# Reading a minibinder's interface with bacterial glutathione S-transferase

An arginine, able to offer both a positive charge and a long packing surface, sits on a loop at this site on bacterial glutathione S-transferase. Its partner here is a 70-residue minibinder. All structures and binding outcomes below are computed, not measured.

Target sequence: MAGFILYGTPGWGSALVEAQLDHYGLDYRFEKVGNLFKEPEARAKLENVNPLKQIPTLVLPDGQIMTESAAITLWLAQHTGRDDLVPGNGAPEQAAFLRWLIYLVANIYPTFTYVDDPSRFVSVEAAQAPFKAAVAAYRERLWHIVEEVAGAPWFLGERFSALDLYVGVMVHWTPRQAWFSANAPKLDAIANRAKALEALQPFWERNFPDA

Starting binder: SEEERKELLEQLYPVASAVDEKYQEENGNIYNIKKKEFVKELKKAIDPELLAFMEKLGFTFEDAYSWYFK

A model of the two together, with the target as the first chain:
């Protein structure tokens, strides 16, 4: 049976795609990769499928390879013909959905990449710690912008979307949900509501288990 | 009270954040620090007088893990 293959690491960017595969009820196999920054074997495992050696990487049933979680989000909605994660053509929420999906992946997501190995951007070692601090502060400012526009009960208001799954996953990343509870209460509430969805409980447990 | 508990956790946030960040720098960004290790490192990093005060009040640092990560 031809299904999807998702390359990733639990709790990383692959969680953004995995949540949608589970929501849609699509058949997939999860191929765990190790620490891409410390394990040559993890990089080698991706080399044959993704020359950028990035996760998430999704192999489609026909063997095509997709990267970029926002592209995958849009593609899965088209593939399933569903509009319950991505508002369809003519929906009043569509423009806002596209804007804020791209905002998350183009502005907030890269801040994690900048600091995973700051030497890729800042060659003077003494400047790397100040750079990481500045990026962390920038990420918080970006989240404040997102908080200002977030609706209730979901990001787009009454309409649930993939944005709510993005928020639910991303609050687990630094600065962690405690920061959102204090500084971004609408996003905190959205994340809690997304994490309470019964159909996704196995997904949340696999990616963010309690210790 | 609930207000006092909230204020204590807010004072803990910078310490919890520092423990989290140090763990990630030492181990990579793949995994969150486990609850028992988080509590252990948090107790080591808190000002000893504040730690003694919080323990006297019956504060459990397992609550801090759940608050910080979830």

Each trial makes substitutions in the template, meaning the best binder so far, and is compared with it.

## 1. Position 68

What does p.Tyr68Arg do in helix 4?

Computed binding goes down. The binder's Tyr68 lies against target Arg176 and Ala178 and shares a backbone hydrogen bond with the latter, whereas the variant cannot be placed reliably. Trading an aromatic ring for a positive charge beside an arginine probably costs packing and adds repulsion.

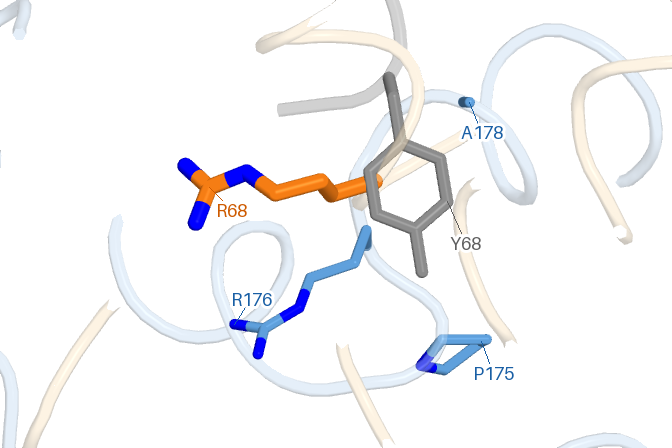
p.Tyr68Arg is overlaid on the template's pose near target Pro175, Arg176 and Ala178, with the old side chain gray, the new one orange and target residues blue. These views use one predicted model apiece and draw its polar contacts as dashes; the discussion ignores those that don't recur across predictions.

## 2. Position 31

Does removing a hydroxyl from the binder's loop, with p.Tyr31Phe, matter?

Predicted binding is about the same, and the template stays. Tyr31 has no consistent contact with the target, so its hydroxyl may have little to contribute. The variant's pose is too uncertain to say more.

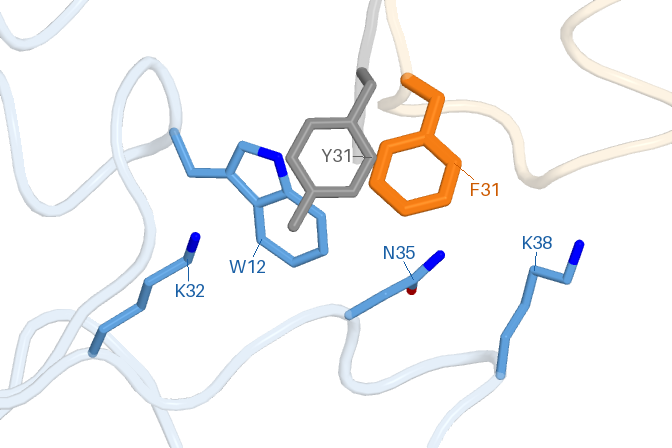
p.Tyr31Phe is shown with target Trp12, Lys32, Asn35 and Lys38.

## 3. Position 68

How does p.Tyr68Leu fare?

It underperforms in silico. No dependable pose replaces the one in which tyrosine rests on target Arg176 and Ala178. Since neutral leucine also falls short, charge alone cannot explain both results here, and the broad, flat ring probably matters.

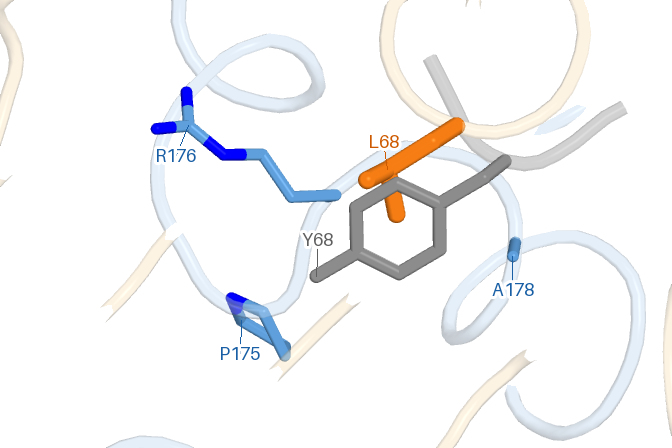
p.Tyr68Leu appears beside target Pro175, Arg176 and Ala178.

## 4. Position 29

What follows from the loop substitution p.Asn29Val?

Computed binding holds roughly level, so the template keeps Asn29. Its hydrogen bond to target Asp116 gives way to valine packing against the same residue, which suggests that this bond is dispensable.

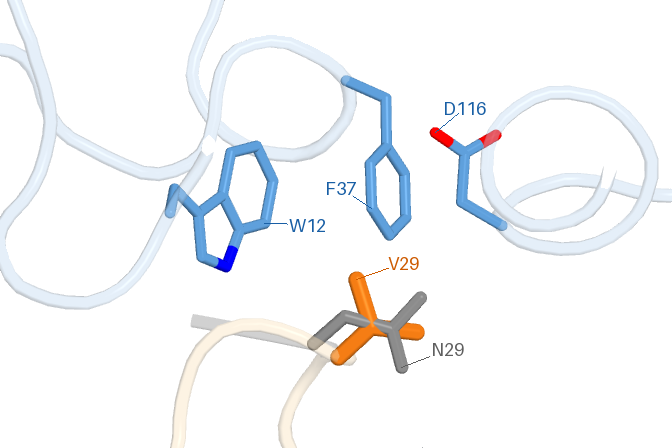
p.Asn29Val is drawn with target Trp12, Phe37 and Asp116.

## 5. Position 70

How does p.Lys70Asn, at the binder's C-terminus, affect binding?

It gives a predicted gain and joins the template. Lysine's salt bridge to target Asp210 is replaced by hydrogen bonds to Asp210 and His172, packing against His172, and a backbone hydrogen bond to Lys195. Elsewhere, binder Tyr68 gains a backbone bond with target Gln177, while binder Asn29 loses its bond to Asp116. The shorter, neutral amide may let this end of the binder settle closer.

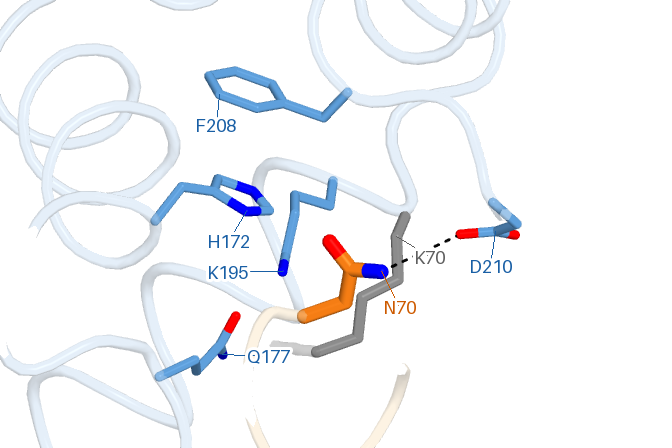
p.Lys70Asn is shown among target His172, Gln177, Lys195, Phe208 and Asp210.

## 6. Position 20

What happens when p.Asp20Lys reverses a charge in helix 1?

The predicted loss is large. Binder Asp20 forms a salt bridge with target Arg176, and with lysine there the model finds no convincing arrangement. An attraction has probably become a repulsion.

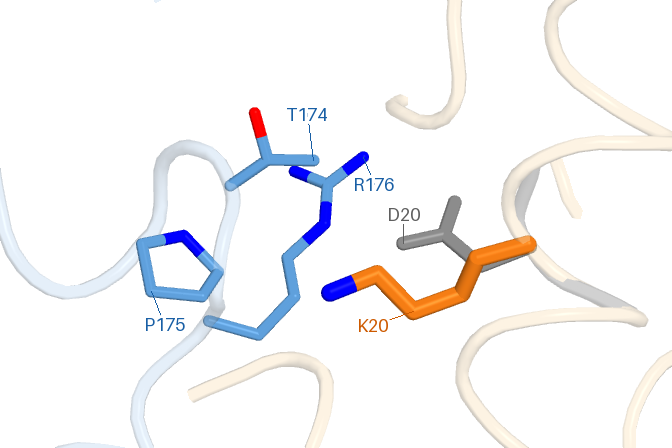
p.Asp20Lys is overlaid on the template's pose by target Thr174, Pro175 and Arg176.

## 7. Positions 30 and 35

What comes of p.Ile30Gln + p.Lys35Met, in the loop and helix 2 respectively?

Computed binding goes up, and both are carried forward. Binder Ile30 touches target Trp12 and Asn35, while glutamine keeps only the Trp12 contact. Binder Lys35 rests against target Ala211, while methionine just grazes Asp210. These contacts do not explain the gain, and neither substitution can be credited alone.

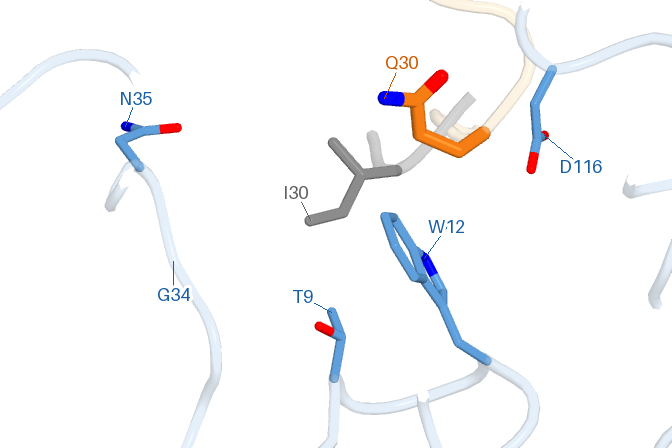
p.Ile30Gln appears with target Thr9, Trp12, Gly34, Asn35 and Asp116.

## 8. Positions 68 and 70

How does the binder respond to p.Tyr68Gln + p.Asn70His?

The pair is predicted to impair binding severely. In the template, Tyr68 packs against target Arg176 and Ala178 and makes backbone bonds with Gln177 and Ala178, while binder Asn70 touches target Ala211. The variant has no reliable placement. Losing the ring is a plausible cause, given trials 1 and 3, though histidine may contribute.

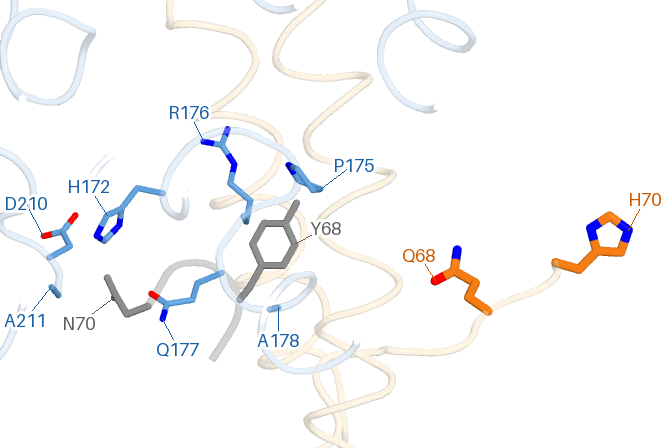
p.Tyr68Gln + p.Asn70His is overlaid on the template's pose near target His172, Arg176, Gln177, Ala178 and Ala211.

## 9. Positions 23 and 31

What is the effect of p.Tyr23Leu + p.Tyr31Phe, in helix 1 and the loop?

This variant outperforms the template in silico and replaces it. Binder position 23 makes no lasting target contact with either side chain. Binder Tyr31, which by now touches target Trp12, becomes a phenylalanine that also reaches Phe112 and Trp173 and bonds through its backbone to Arg176.

Nearby, binder Gln24 gains a hydrogen bond to target Thr174, and binder Asn29 both bonds and packs with target Trp12. Binder Gln30 loses its Trp12 contact, and binder Asn32 its bond to Arg176. Phenylalanine suits such aromatic surroundings, but this trial cannot separate the two substitutions.

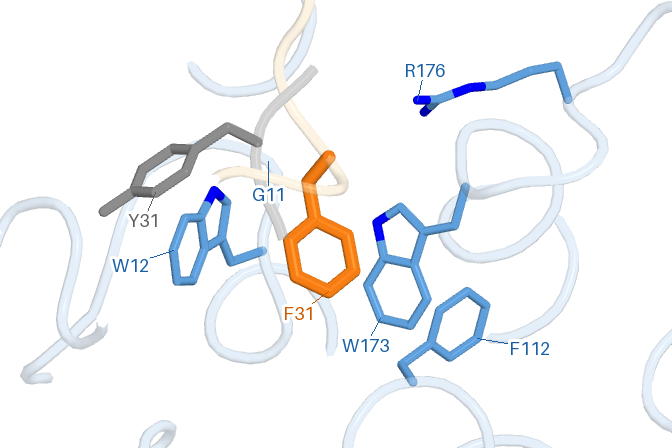
p.Tyr31Phe is shown with the old binder overlaid on the new pose, near target Trp12, Phe112, Trp173 and Arg176.

## 10. Position 31

What if p.Phe31Tyr puts the hydroxyl back?

The prediction hardly moves, and the template retains Phe31. Tyrosine keeps the contacts with target Trp12, Trp173 and Arg176 but not Phe112. Binder Asn29 also lets go of Trp12, and binder Gln30 loses its bond to the Phe112 backbone. Either ring seems to serve, which points to binder Leu23 as a source of the previous gain, perhaps through an effect on the binder's own shape.

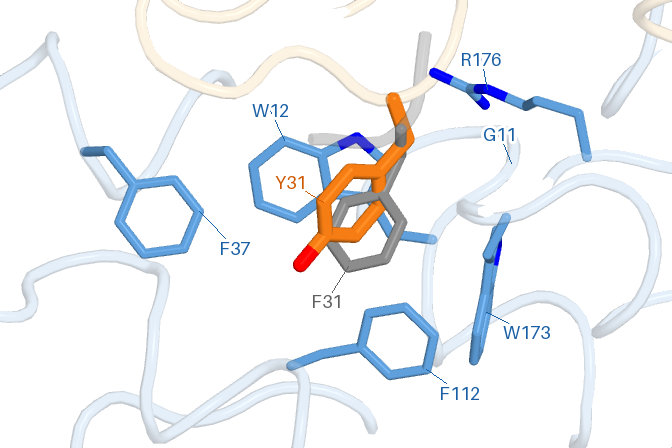
p.Phe31Tyr is drawn among target Trp12, Phe37, Phe112, Trp173 and Arg176.

## 11. Positions 20 and 30

Where does p.Asp20His + p.Gln30Arg leave the design?

Computed binding drops sharply, with no trustworthy pose. Histidine removes the acid that pairs with target Arg176. Arginine replaces a glutamine that packs against target Phe112 and Asp116, bonds to the Phe112 backbone, and uses its own backbone to bond to Arg176. The lost salt bridge could be enough, in line with trial 6, but either substitution may be responsible.

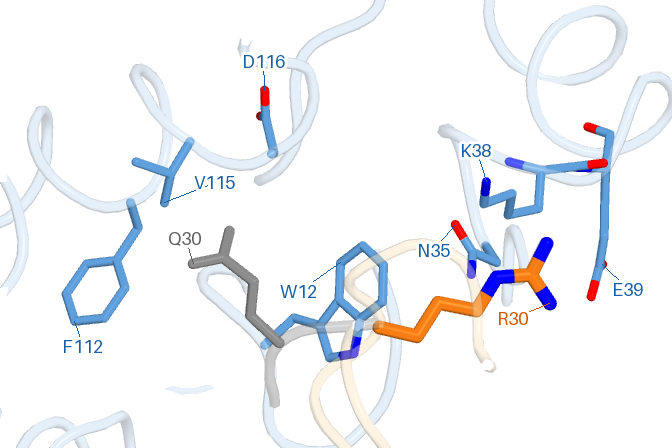
p.Gln30Arg is overlaid on the template's pose near target Trp12, Phe112, Val115 and Asp116.

## 12. Position 70

Does it matter if p.Asn70Asp turns an amide into an acid?

Yes, it brings a predicted loss. Aspartate keeps the backbone bond to target Lys195 and the packing against Ala211, but loses His172. Farther away, binder Gln24 releases target Thr174, and binder Asn29 shifts from target Trp12 to Phe37. A negative charge near target Asp210 may be unfavorable.

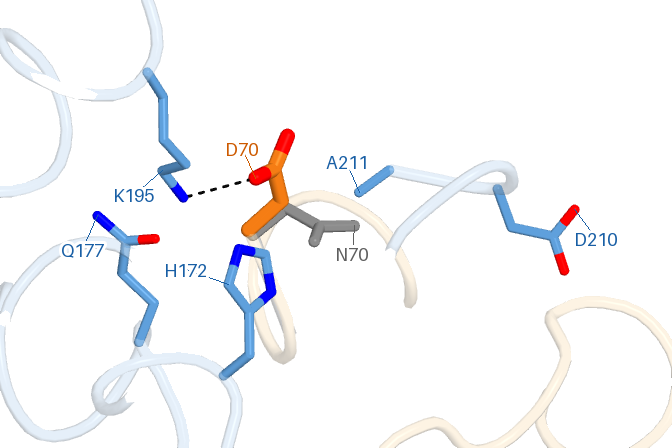
p.Asn70Asp appears with target His172, Gln177, Lys195, Asp210 and Ala211.

## 13. Position 28

What does one added methyl group, in p.Gly28Ala, do in the loop?

The variant underperforms by a wide margin in silico. Binder Gly28 makes a backbone hydrogen bond to target Asn35, while the alanine variant cannot be positioned with confidence. Alanine has the same backbone groups, so the loop probably needs glycine's small size or conformational freedom.

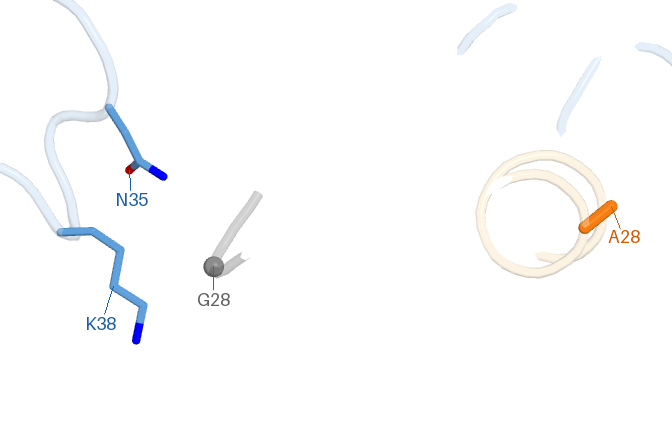
p.Gly28Ala is overlaid on the template's pose beside target Asn35 and Lys38.

## 14. Positions 25 and 32

How does p.Glu25Val + p.Asn32Gly, in helix 1 and the loop, compare?

Predicted binding is essentially unchanged, and neither is kept. Binder Glu25's salt bridge to target Lys132 dwindles to a glancing valine contact, and glycine gives up Asn32's hydrogen bond to the backbone of target Pro10. Binder Asn70 also stops packing against target His172. These contacts appear expendable, unless opposing effects cancel.

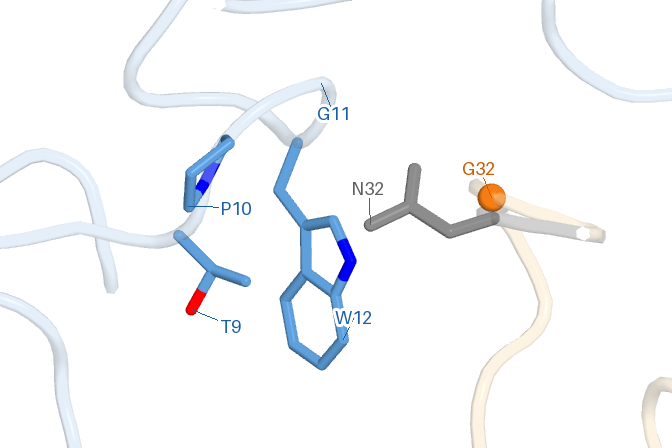
p.Asn32Gly is shown by target Thr9, Pro10, Gly11 and Trp12.

## 15. Position 35

What results from p.Met35Arg in helix 2?

It is predicted to improve binding and enters the template. Arginine keeps methionine's packing and backbone hydrogen bond with target Asp210, and adds a bond to that residue's backbone. Binder Asn27 loses a backbone bond to target Asn35, and binder Asn70 loses its contacts with target His172. The added bond, perhaps helped by positive charge near an acid, seems to outweigh these losses.

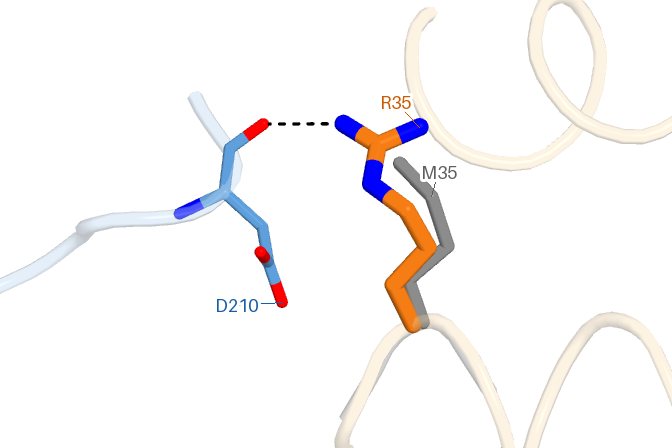
p.Met35Arg is drawn with target Asp210.

## What this target wants

The best design overall carries p.Tyr23Leu + p.Ile30Gln + p.Tyr31Phe + p.Lys35Arg + p.Lys70Asn, for a large predicted gain over the start.

Final binder: SEEERKELLEQLYPVASAVDEKLQEENGNQFNIKRKEFVKELKKAIDPELLAFMEKLGFTFEDAYSWYFN

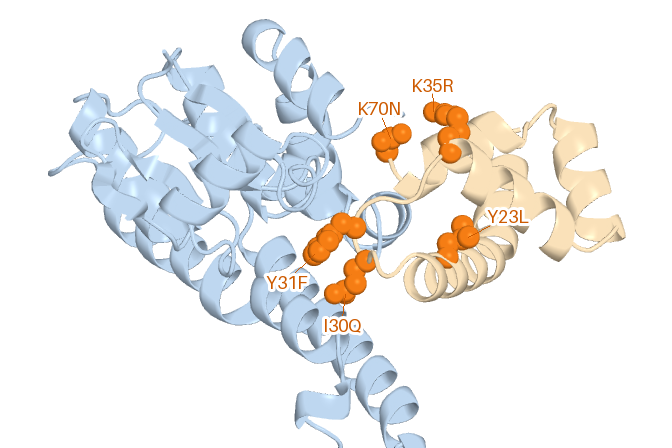
The whole final complex shows the target in pale blue and the binder in pale orange, with side chains that differ from the start as orange spheres.

The predictions favor a binder that surrounds target Arg176, with aspartate at position 20 for a salt bridge and tyrosine at 68 for packing. In the binder's loop they favor glycine at 28 and accept either phenylalanine or tyrosine at 31, against target Trp12 and Trp173. Near target Asp210, they prefer arginine at 35 and a neutral amide at 70. Binder Leu23 and Gln30 belong to the favored set, though each arrives in a pair. Binder Tyr13, Tyr65, Trp67 and Phe69 add aromatic packing that no trial tests.

The modelled results argue against a positive charge at 20, a nonaromatic residue at 68, an acid at 70, and even a methyl side chain at 28.